How predicted binding changed as a nanobody was mutated against an N-acetyltransferase from Clostridiales bacterium

The target is an N-acetyltransferase from Clostridiales bacterium, and the sequence used here may be a single domain of it: MDEVSIEFKGNKSVAFVGDSEIGVCEFNVLDGKWIIVHTEVNSNYRGSGIAKKLLDRVVAEARNKNIKIIPKCEYAIKVMVGKNEYSDVIE
The starting binder is a nanobody, its residues numbered sequentially along the chain: QVQLVESGGGLVQAGGSLRLSCAASGYTSGIKIMGWYRQAPGKERELVAGILIRSGYTYYADSVKGRFTISRDNAKNTVYLQMNSLKPEDTAVYYCAAYARLGRLSWYWGQGTQVTVSS

Modelled complex:
Amino acid sequence: MDEVSIEFKGNKSVAFVGDSEIGVCEFNVLDGKWIIVHTEVNSNYRGSGIAKKLLDRVVAEARNKNIKIIPKCEYAIKVMVGKNEYSDVIE
Amino acid sequence: QVQLVESGGGLVQAGGSLRLSCAASGYTSGIKIMGWYRQAPGKERELVAGILIRSGYTYYADSVKGRFTISRDNAKNTVYLQMNSLKPEDTAVYYCAAYARLGRLSWYWGQGTQVTVSS
Repeated sequence: MDEVSIEFKGNKSVAFVGDSEIGVCEFNVLDGKWIIVHTEVNSNYRGSGIAKKLLDRVVAEARNKNIKIIPKCEYAIKVMVGKNEYSDVIE
Repeated sequence: QVQLVESGGGLVQAGGSLRLSCAASGYTSGIKIMGWYRQAPGKERELVAGILIRSGYTYYADSVKGRFTISRDNAKNTVYLQMNSLKPEDTAVYYCAAYARLGRLSWYWGQGTQVTVSS
């Protein structure tokens, strides 16, 4: 019952427990690029790696579409900037 | 509720300037992003500029970089779009938008203000 699922929905990834949204990674589309503007996880679920799962779901979609990402929210900057793991998708 | 009221639109000749304002009222403590979108007739709404409230980071469409500046007045929960060197292609209805948590995270929109740039 406490299993977390991640869905990609338009211009965000969303984490669910059952029907409840418990986290999000939101981006804006700008000139064919994705600007990651907000990442948030419900405080009851922090420390479970959910924020990274949300981010990586957006990254996976961007990779599949050959789209570059510009991280602008604090979490996305911390995780992506200067990291070899994301060098192929960061603009 | 978050209410957004735009002002400052109008008719201007190419090369001219306009300054748009967007005042946010109601439950404003949950606003995380404010920005400007535009929609020309027969086209989809497109992002023009945004500002992250906490960090102050700004971002712009390539078509307006160097010509448009988004800024905010922290004391008034107001954002501005200074539009310089206007072109006929900038003609559109300009919408203020806010990304805010009121329970859940959602986008909130103003009613729009018309900007018309004549050649």
The structures are computed, and each mutation's effect was judged by comparing interface scores from a structure prediction model, so nothing here was measured.

The first round combined Y59R, Y99F and R101K. The binder bearing Y59R/Y99F/R101K was predicted to underperform the reference, here the starting design, by a wide margin. In the reference, Tyr59 in CDR2 hydrogen-bonded to the target's Asn28 and lay against its Leu30, Ile35 and Val37. In CDR3, Tyr99 rested on the target's Glu26 and His38, and Arg101 formed a salt bridge with its Glu40. The model could not place the variant reliably, so its new contacts are unknown. A likely problem was Arg59, which put a charge where an aromatic ring had met greasy side chains. The starting design remained the reference.

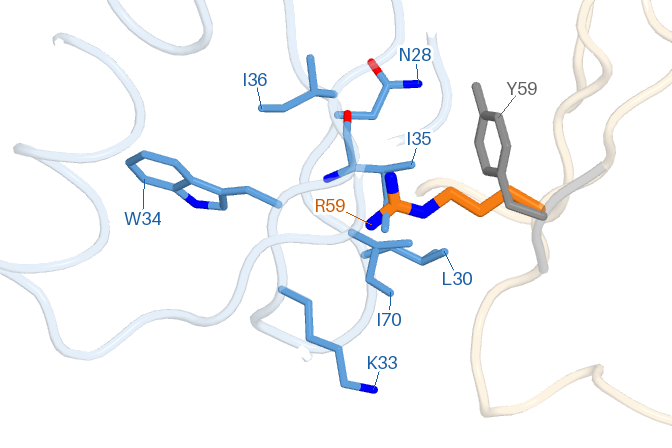
Close-up of Y59R laid onto the earlier design's pose, with the old side chain in gray, the new one in orange, and the target's Asn28, Leu30, Lys33, Trp34, Ile35, Ile36 and Ile70 in blue. In every panel, a dashed line is a polar contact in that particular model; the text follows the consensus of the predictions, so the two can differ.

The second round tried L52F, R54A and Y99D. As long as L52F/R54A/Y99D was included, the binder was predicted to fall far behind the reference. Leu52 in CDR2 had packed against the target's Val37 and Lys72, while its neighbor Arg54 had formed a salt bridge with Glu74. Again no trustworthy placement emerged. Ala54 cannot pair with Glu74, and Asp99 would bring a negative charge toward the target's Glu26; either may have hurt, but the round does not separate them. The reference was unchanged.

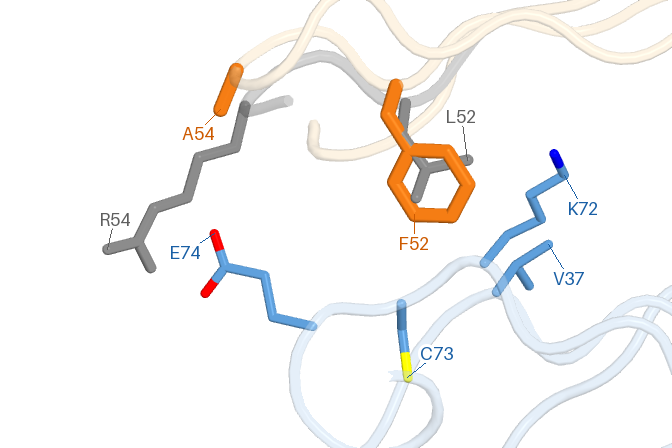
Close-up of L52F and R54A laid onto the earlier design's pose, with the target's Val37, Lys72, Cys73 and Glu74.

The third round brought together L52R, Y99Q and R104G. For the L52R/Y99Q/R104G variant, we'd expect binding to be far weaker than the reference's. Arg104, in CDR3, had sat near the target's Lys12, a pairing of like charges, so its removal might have seemed harmless. But Gln99 also gave up the aromatic ring that had covered Glu26 and His38, and Arg52 replaced a greasy side chain beside Val37. Those two losses are the likelier causes, although the predicted pose was too uncertain to show it. The starting design was kept.

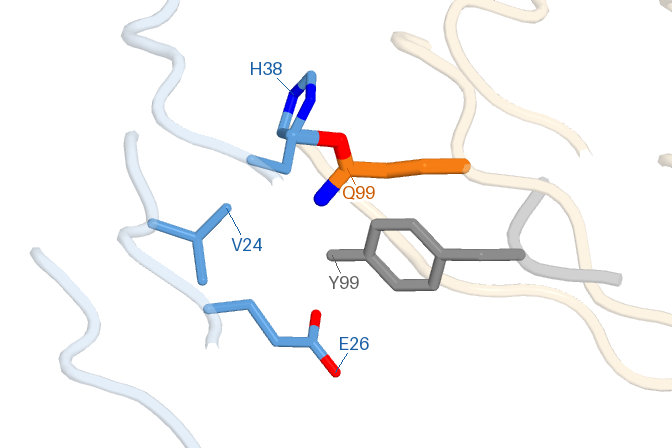
Close-up of Y99Q, with the target's Val24, Glu26 and His38.

The fourth round paired I33V with R54K. The I33V/R54K variant looked like a far better binder than the reference in the predictions, and it became the new reference. Both mutations were conservative. Val33 in CDR1 still packed on the target's Val37, as Ile33 had, and Lys54 kept the salt bridge with Glu74. Elsewhere, Leu52 gained contact with Cys73, Trp107 with Asn28, and the backbone of Thr58 hydrogen-bonded to Lys72. These gains may reflect a better overall fit, but the credit cannot be divided between the two mutations.

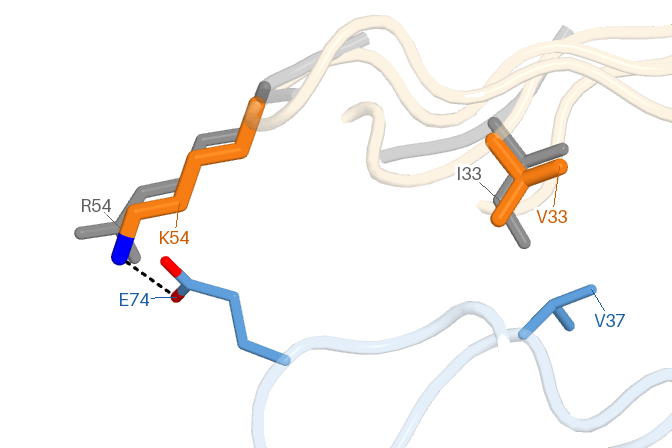
Close-up of I33V and R54K, with the target's Val37 and Glu74.

The fifth round introduced K32R, R101P and L105N. Predicted affinity class for K32R/R101P/L105N: badly compromised. Arg32 in CDR1 still lay on the target's His38, just as Lys32 had. Pro101, however, touched His38 instead of bridging to Glu40, and Asn105 lost the contact Leu105 had made with His38. The Thr58 backbone hydrogen bond to Lys72 and Tyr59's contact with Lys72 also disappeared. Losing the positive charge opposite Glu40 probably contributed. The I33V/R54K design stayed in place.

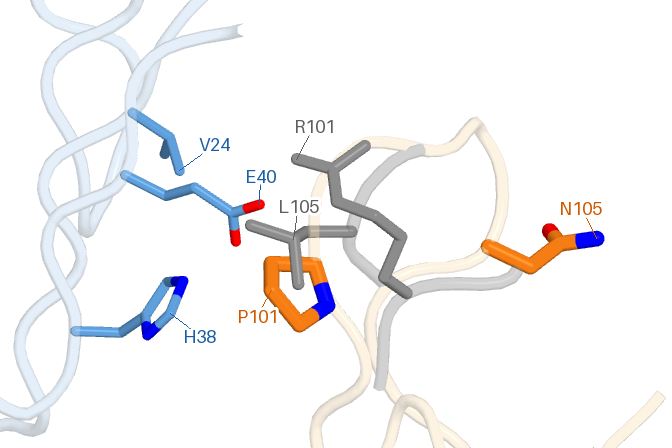
Close-up of R101P and L105N with the old binder laid onto the new pose, and the target's Val24, His38 and Glu40.

The sixth round combined K32S with R104E. Mutant K32S/R104E; the target binding was predicted to be severely diminished. Lys32 had rested on the target's His38, while Arg104 now had no steady partner. The model was unsure where the variant sat, so the contacts do not explain the drop. Ser32 is smaller and uncharged, and Glu104 reverses a charge, but this round cannot say which mattered. The reference was retained.

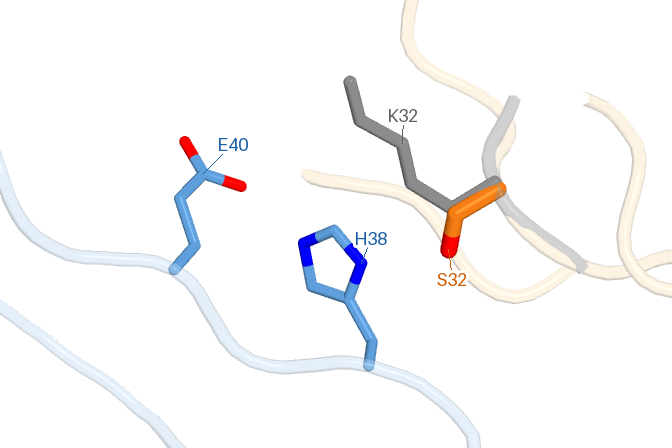
Close-up of K32S laid onto the earlier design's pose, with the target's His38 and Glu40.

The seventh round changed two CDR2 residues, K54D and Y57M. The binder bearing K54D/Y57M was predicted to underperform the reference, by a plain rather than a large margin. Met57 kept Tyr57's contacts with the target's Lys72 and Ile77. Asp54 lost the salt bridge with Glu74, and since both carry negative charge, that reversal is the likelier cause. The reference carried on unchanged.

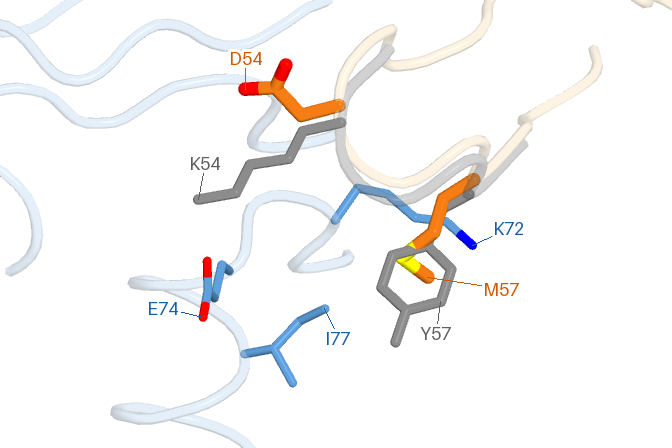
Close-up of K54D and Y57M, with the target's Lys72, Glu74 and Ile77.

The eighth round joined V33F to Y59T. As long as V33F/Y59T was included, the binder was predicted to trail the reference by a large margin. Val33 had packed on the target's Val37; Tyr59 had hydrogen-bonded to Asn28 and covered Ile35, Val37 and Lys72. No dependable pose was found. Thr59 is polar but too small to replace the tyrosine's broad contact, while Phe33 is much bulkier than valine; either could have been at fault. Neither mutation was carried forward.

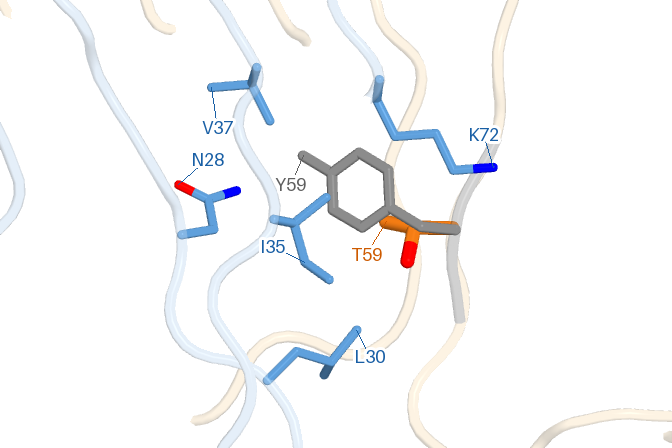
Close-up of Y59T laid onto the earlier design's pose, with the target's Asn28, Leu30, Ile35, Val37 and Lys72.

The ninth round made K32Q, L52W and Y59L together. For the K32Q/L52W/Y59L variant, we'd expect binding to be far weaker than the reference's. The old side chains had touched His38 (Lys32), Val37, Lys72 and Cys73 (Leu52), and Asn28 with its greasy neighbors (Tyr59). The new arrangement could not be read with confidence. Leu59 is hydrophobic but cannot make a side-chain hydrogen bond to Asn28, which may be part of the cost. The reference held.

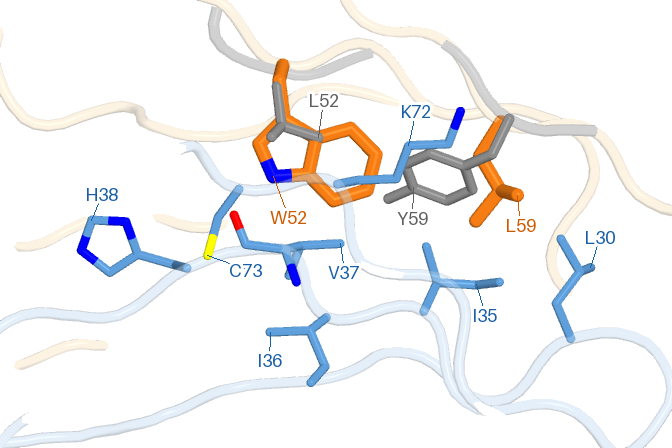
Close-up of L52W and Y59L laid onto the earlier design's pose, with the target's Leu30, Ile35, Ile36, Val37, His38, Lys72 and Cys73.

The tenth round returned to K32S, now with L102G and G103Y in CDR3. The K32S/L102G/G103Y variant looked like a better binder than the reference in the predictions, by a plain margin, and replaced it. Ser32 kept contact with the target's His38 and added a hydrogen bond to it, a plausible benefit of a small polar side chain. Positions 102 and 103 had no steady target contact before or after, so their contribution is unexplained. Some contacts were lost: Leu52 with Cys73, Tyr57 with Ile77, and the Thr58 backbone hydrogen bond to Lys72.

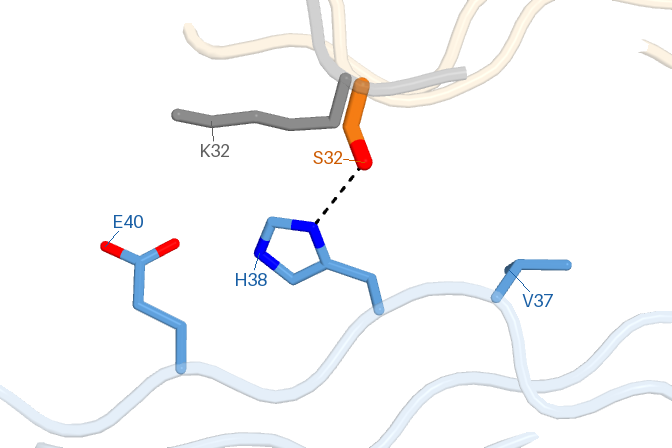
Close-up of K32S, with the target's Val37, His38 and Glu40.

The eleventh round tested V33I, L52F and Y99W. Predicted affinity class for V33I/L52F/Y99W: severely compromised. In the reference, Tyr99 both hydrogen-bonded to the target's Glu26 and packed on Glu26 and His38, while Val33 and Leu52 met Val37. The variant had no reliable pose. All three replacements were hydrophobic or aromatic but larger than what they replaced, so crowding is possible, though unproven. The reference was not replaced.

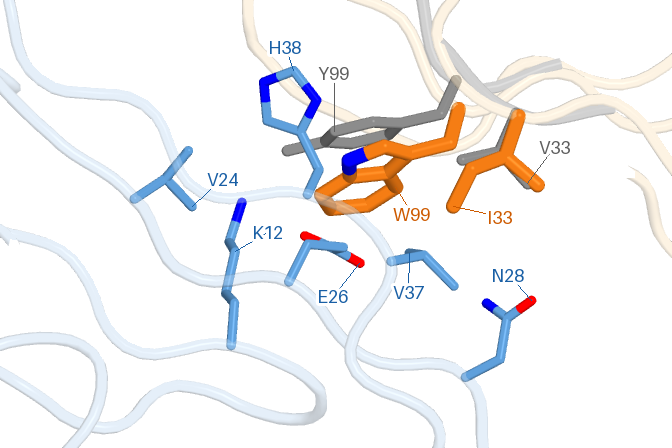
Close-up of V33I and Y99W laid onto the earlier design's pose, with the target's Lys12, Val24, Glu26, Asn28, Val37 and His38.

The twelfth round paired Y57P with Y99I. Mutant Y57P/Y99I; the target binding was predicted to be greatly diminished. Tyr57 had lain against the target's Lys72, and Tyr99 had engaged Glu26 and His38. The model gave no firm placement. Ile99 has neither an aromatic ring nor a side-chain group able to hydrogen-bond to Glu26, a likely handicap, though Pro57 may also have disturbed its loop. Both tyrosines stayed in the reference.

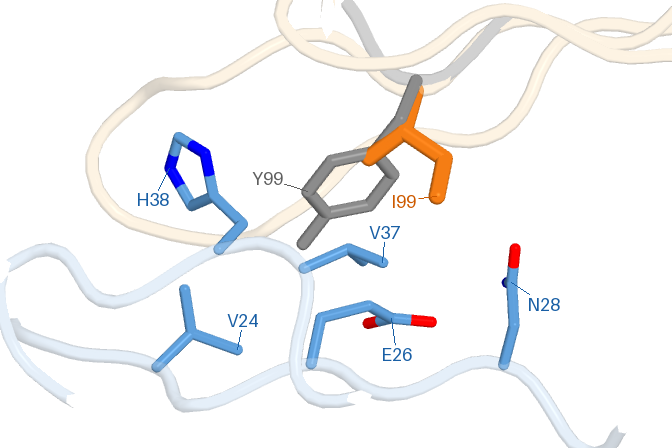
Close-up of Y99I laid onto the earlier design's pose, with the target's Val24, Glu26, Asn28, Val37 and His38.

The thirteenth round combined L52M, Y99P and W107V. The binder bearing L52M/Y99P/W107V was predicted to underperform the reference heavily. Trp107 in CDR3 had hydrogen-bonded to the target's Glu26 and packed on Asn28. Neither Pro99 nor Val107 can offer a side-chain hydrogen bond to Glu26, so losing both partners probably mattered more than the mild change from leucine to methionine. With the pose unsettled, that remains an inference. The reference survived intact.

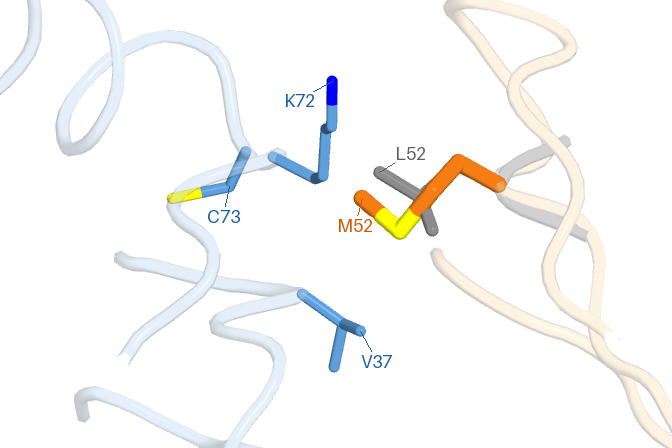
Close-up of L52M laid onto the earlier design's pose, with the target's Val37, Lys72 and Cys73.

The fourteenth round applied S32A, L52Y and Y59Q. As long as S32A/L52Y/Y59Q was included, the binder was predicted to lag far behind the reference. Ala32 could not keep a side-chain hydrogen bond to the target's His38. Gln59 was polar but lacked the ring that had covered Leu30, Ile35 and Val37, which may have been the greater loss. The predicted placement was too doubtful to confirm either. The previous design was retained.

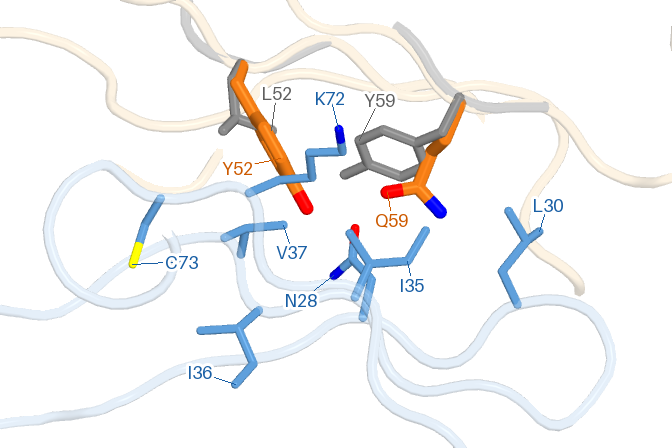
Close-up of L52Y and Y59Q laid onto the earlier design's pose, with the target's Asn28, Leu30, Ile35, Ile36, Val37, Lys72 and Cys73.

The fifteenth round joined K54S to Y57F. For the K54S/Y57F variant, we'd expect binding to be weaker than the reference's, by a plain margin. Lys54 had only a marginal contact with the target's Glu74 by this stage, and Ser54 had none. Phe57 still packed on Lys72, but Ser32 lost its packing on His38. Removing the positive charge near Glu74 may have contributed. The reference stayed as it was.

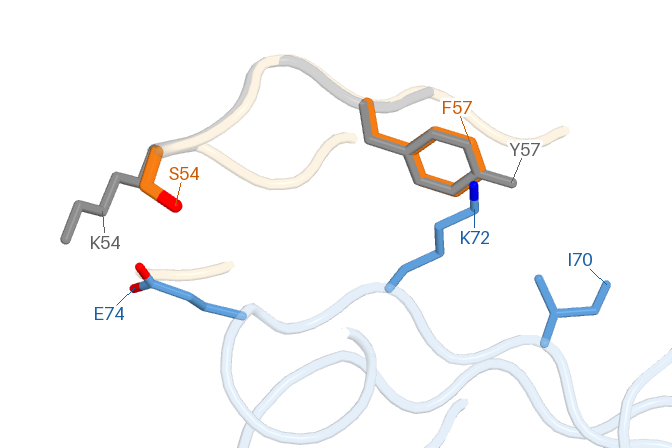
Close-up of K54S and Y57F, with the target's Ile70, Lys72 and Glu74.

The sixteenth round made Y57R, Y59M and Y99L. The Y57R/Y59M/Y99L variant looked like a far worse binder than the reference in the predictions. The binder settled in a different pose: Met59 touched the target's Ile77 and Val81, Leu99 touched Ser87 and Ile90, and Arg57 sat near Lys72, a like charge. Replacing three tyrosines probably removed much of what had favored the original site. None of the changes was adopted.

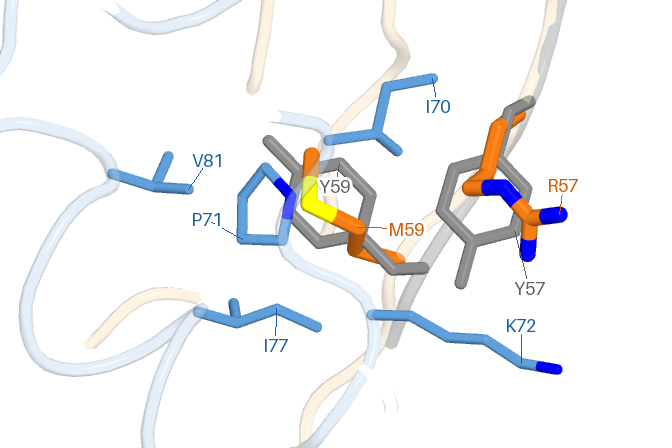
Close-up of Y57R and Y59M with the old binder laid onto the new pose, and the target's Ile70, Pro71, Lys72, Ile77 and Val81.

The seventeenth round tried S32Y, L52A and Y57N. Predicted affinity class for S32Y/L52A/Y57N: severely compromised. Ser32 had been hydrogen-bonded to the target's His38, Leu52 had packed on Val37 and Lys72, and Tyr57 on Lys72. Ala52 and Asn57 offer less surface for those contacts, a plausible cause, but the model reached no secure pose. The reference was again left unaltered.

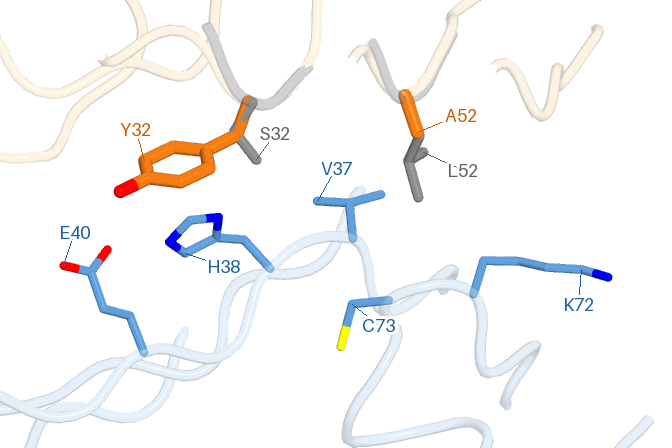
Close-up of S32Y and L52A laid onto the earlier design's pose, with the target's Val37, His38, Glu40, Lys72 and Cys73.

The best design overall was therefore the one from the tenth round, carrying K32S, I33V, R54K, L102G and G103Y. It was predicted to bind far better than the starting nanobody: QVQLVESGGGLVQAGGSLRLSCAASGYTSGISVMGWYRQAPGKERELVAGILIKSGYTYYADSVKGRFTISRDNAKNTVYLQMNSLKPEDTAVYYCAAYARGYRLSWYWGQGTQVTVSS

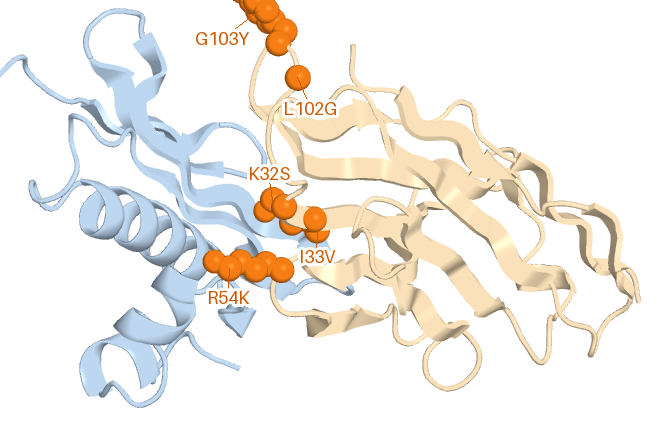
The whole final complex, with the target in pale blue, the binder in pale orange, and the side chains that differ from the start as orange spheres.

Taken together, the predictions favor a binder that keeps two tyrosines at the center of the interface. Tyr59 combines a hydrogen bond to the target's Asn28 with broad packing on Leu30, Ile35 and Val37; charged, small, purely aliphatic and non-aromatic polar replacements all came out far worse. Tyr99 serves Glu26 and His38 in a similar way, and no substitute succeeded, not even Phe or Trp. Every one of those tests included other mutations, so the cost of each single change remains uncertain.

Around them, the target seems to want a modest aliphatic residue at position 33, facing Val37, with valine present in the best design. Leucine at 52 is the safest choice beside Val37 and Lys72, since larger, smaller and charged residues all appeared in failed combinations. Position 54 favors a positive charge near Glu74, best as lysine here; Ala, Asp and Ser accompanied losses. Arg101 opposite Glu40 and Trp107 beside Glu26 and Asn28 are also worth keeping, though each was tested only in company. Tyr57 is best left alone, even though Met and Phe preserved its packing on Lys72.

At position 32, a small polar serine can suit His38, but its success came alongside L102G/G103Y, and it failed alongside R104E. Arg104 is best kept despite its closeness to Lys12, for reasons the contacts do not reveal. Above all, the predictions advise against placing negative charge near Glu26 or Glu74, and against giving up the tyrosines that combine packing with hydrogen bonding.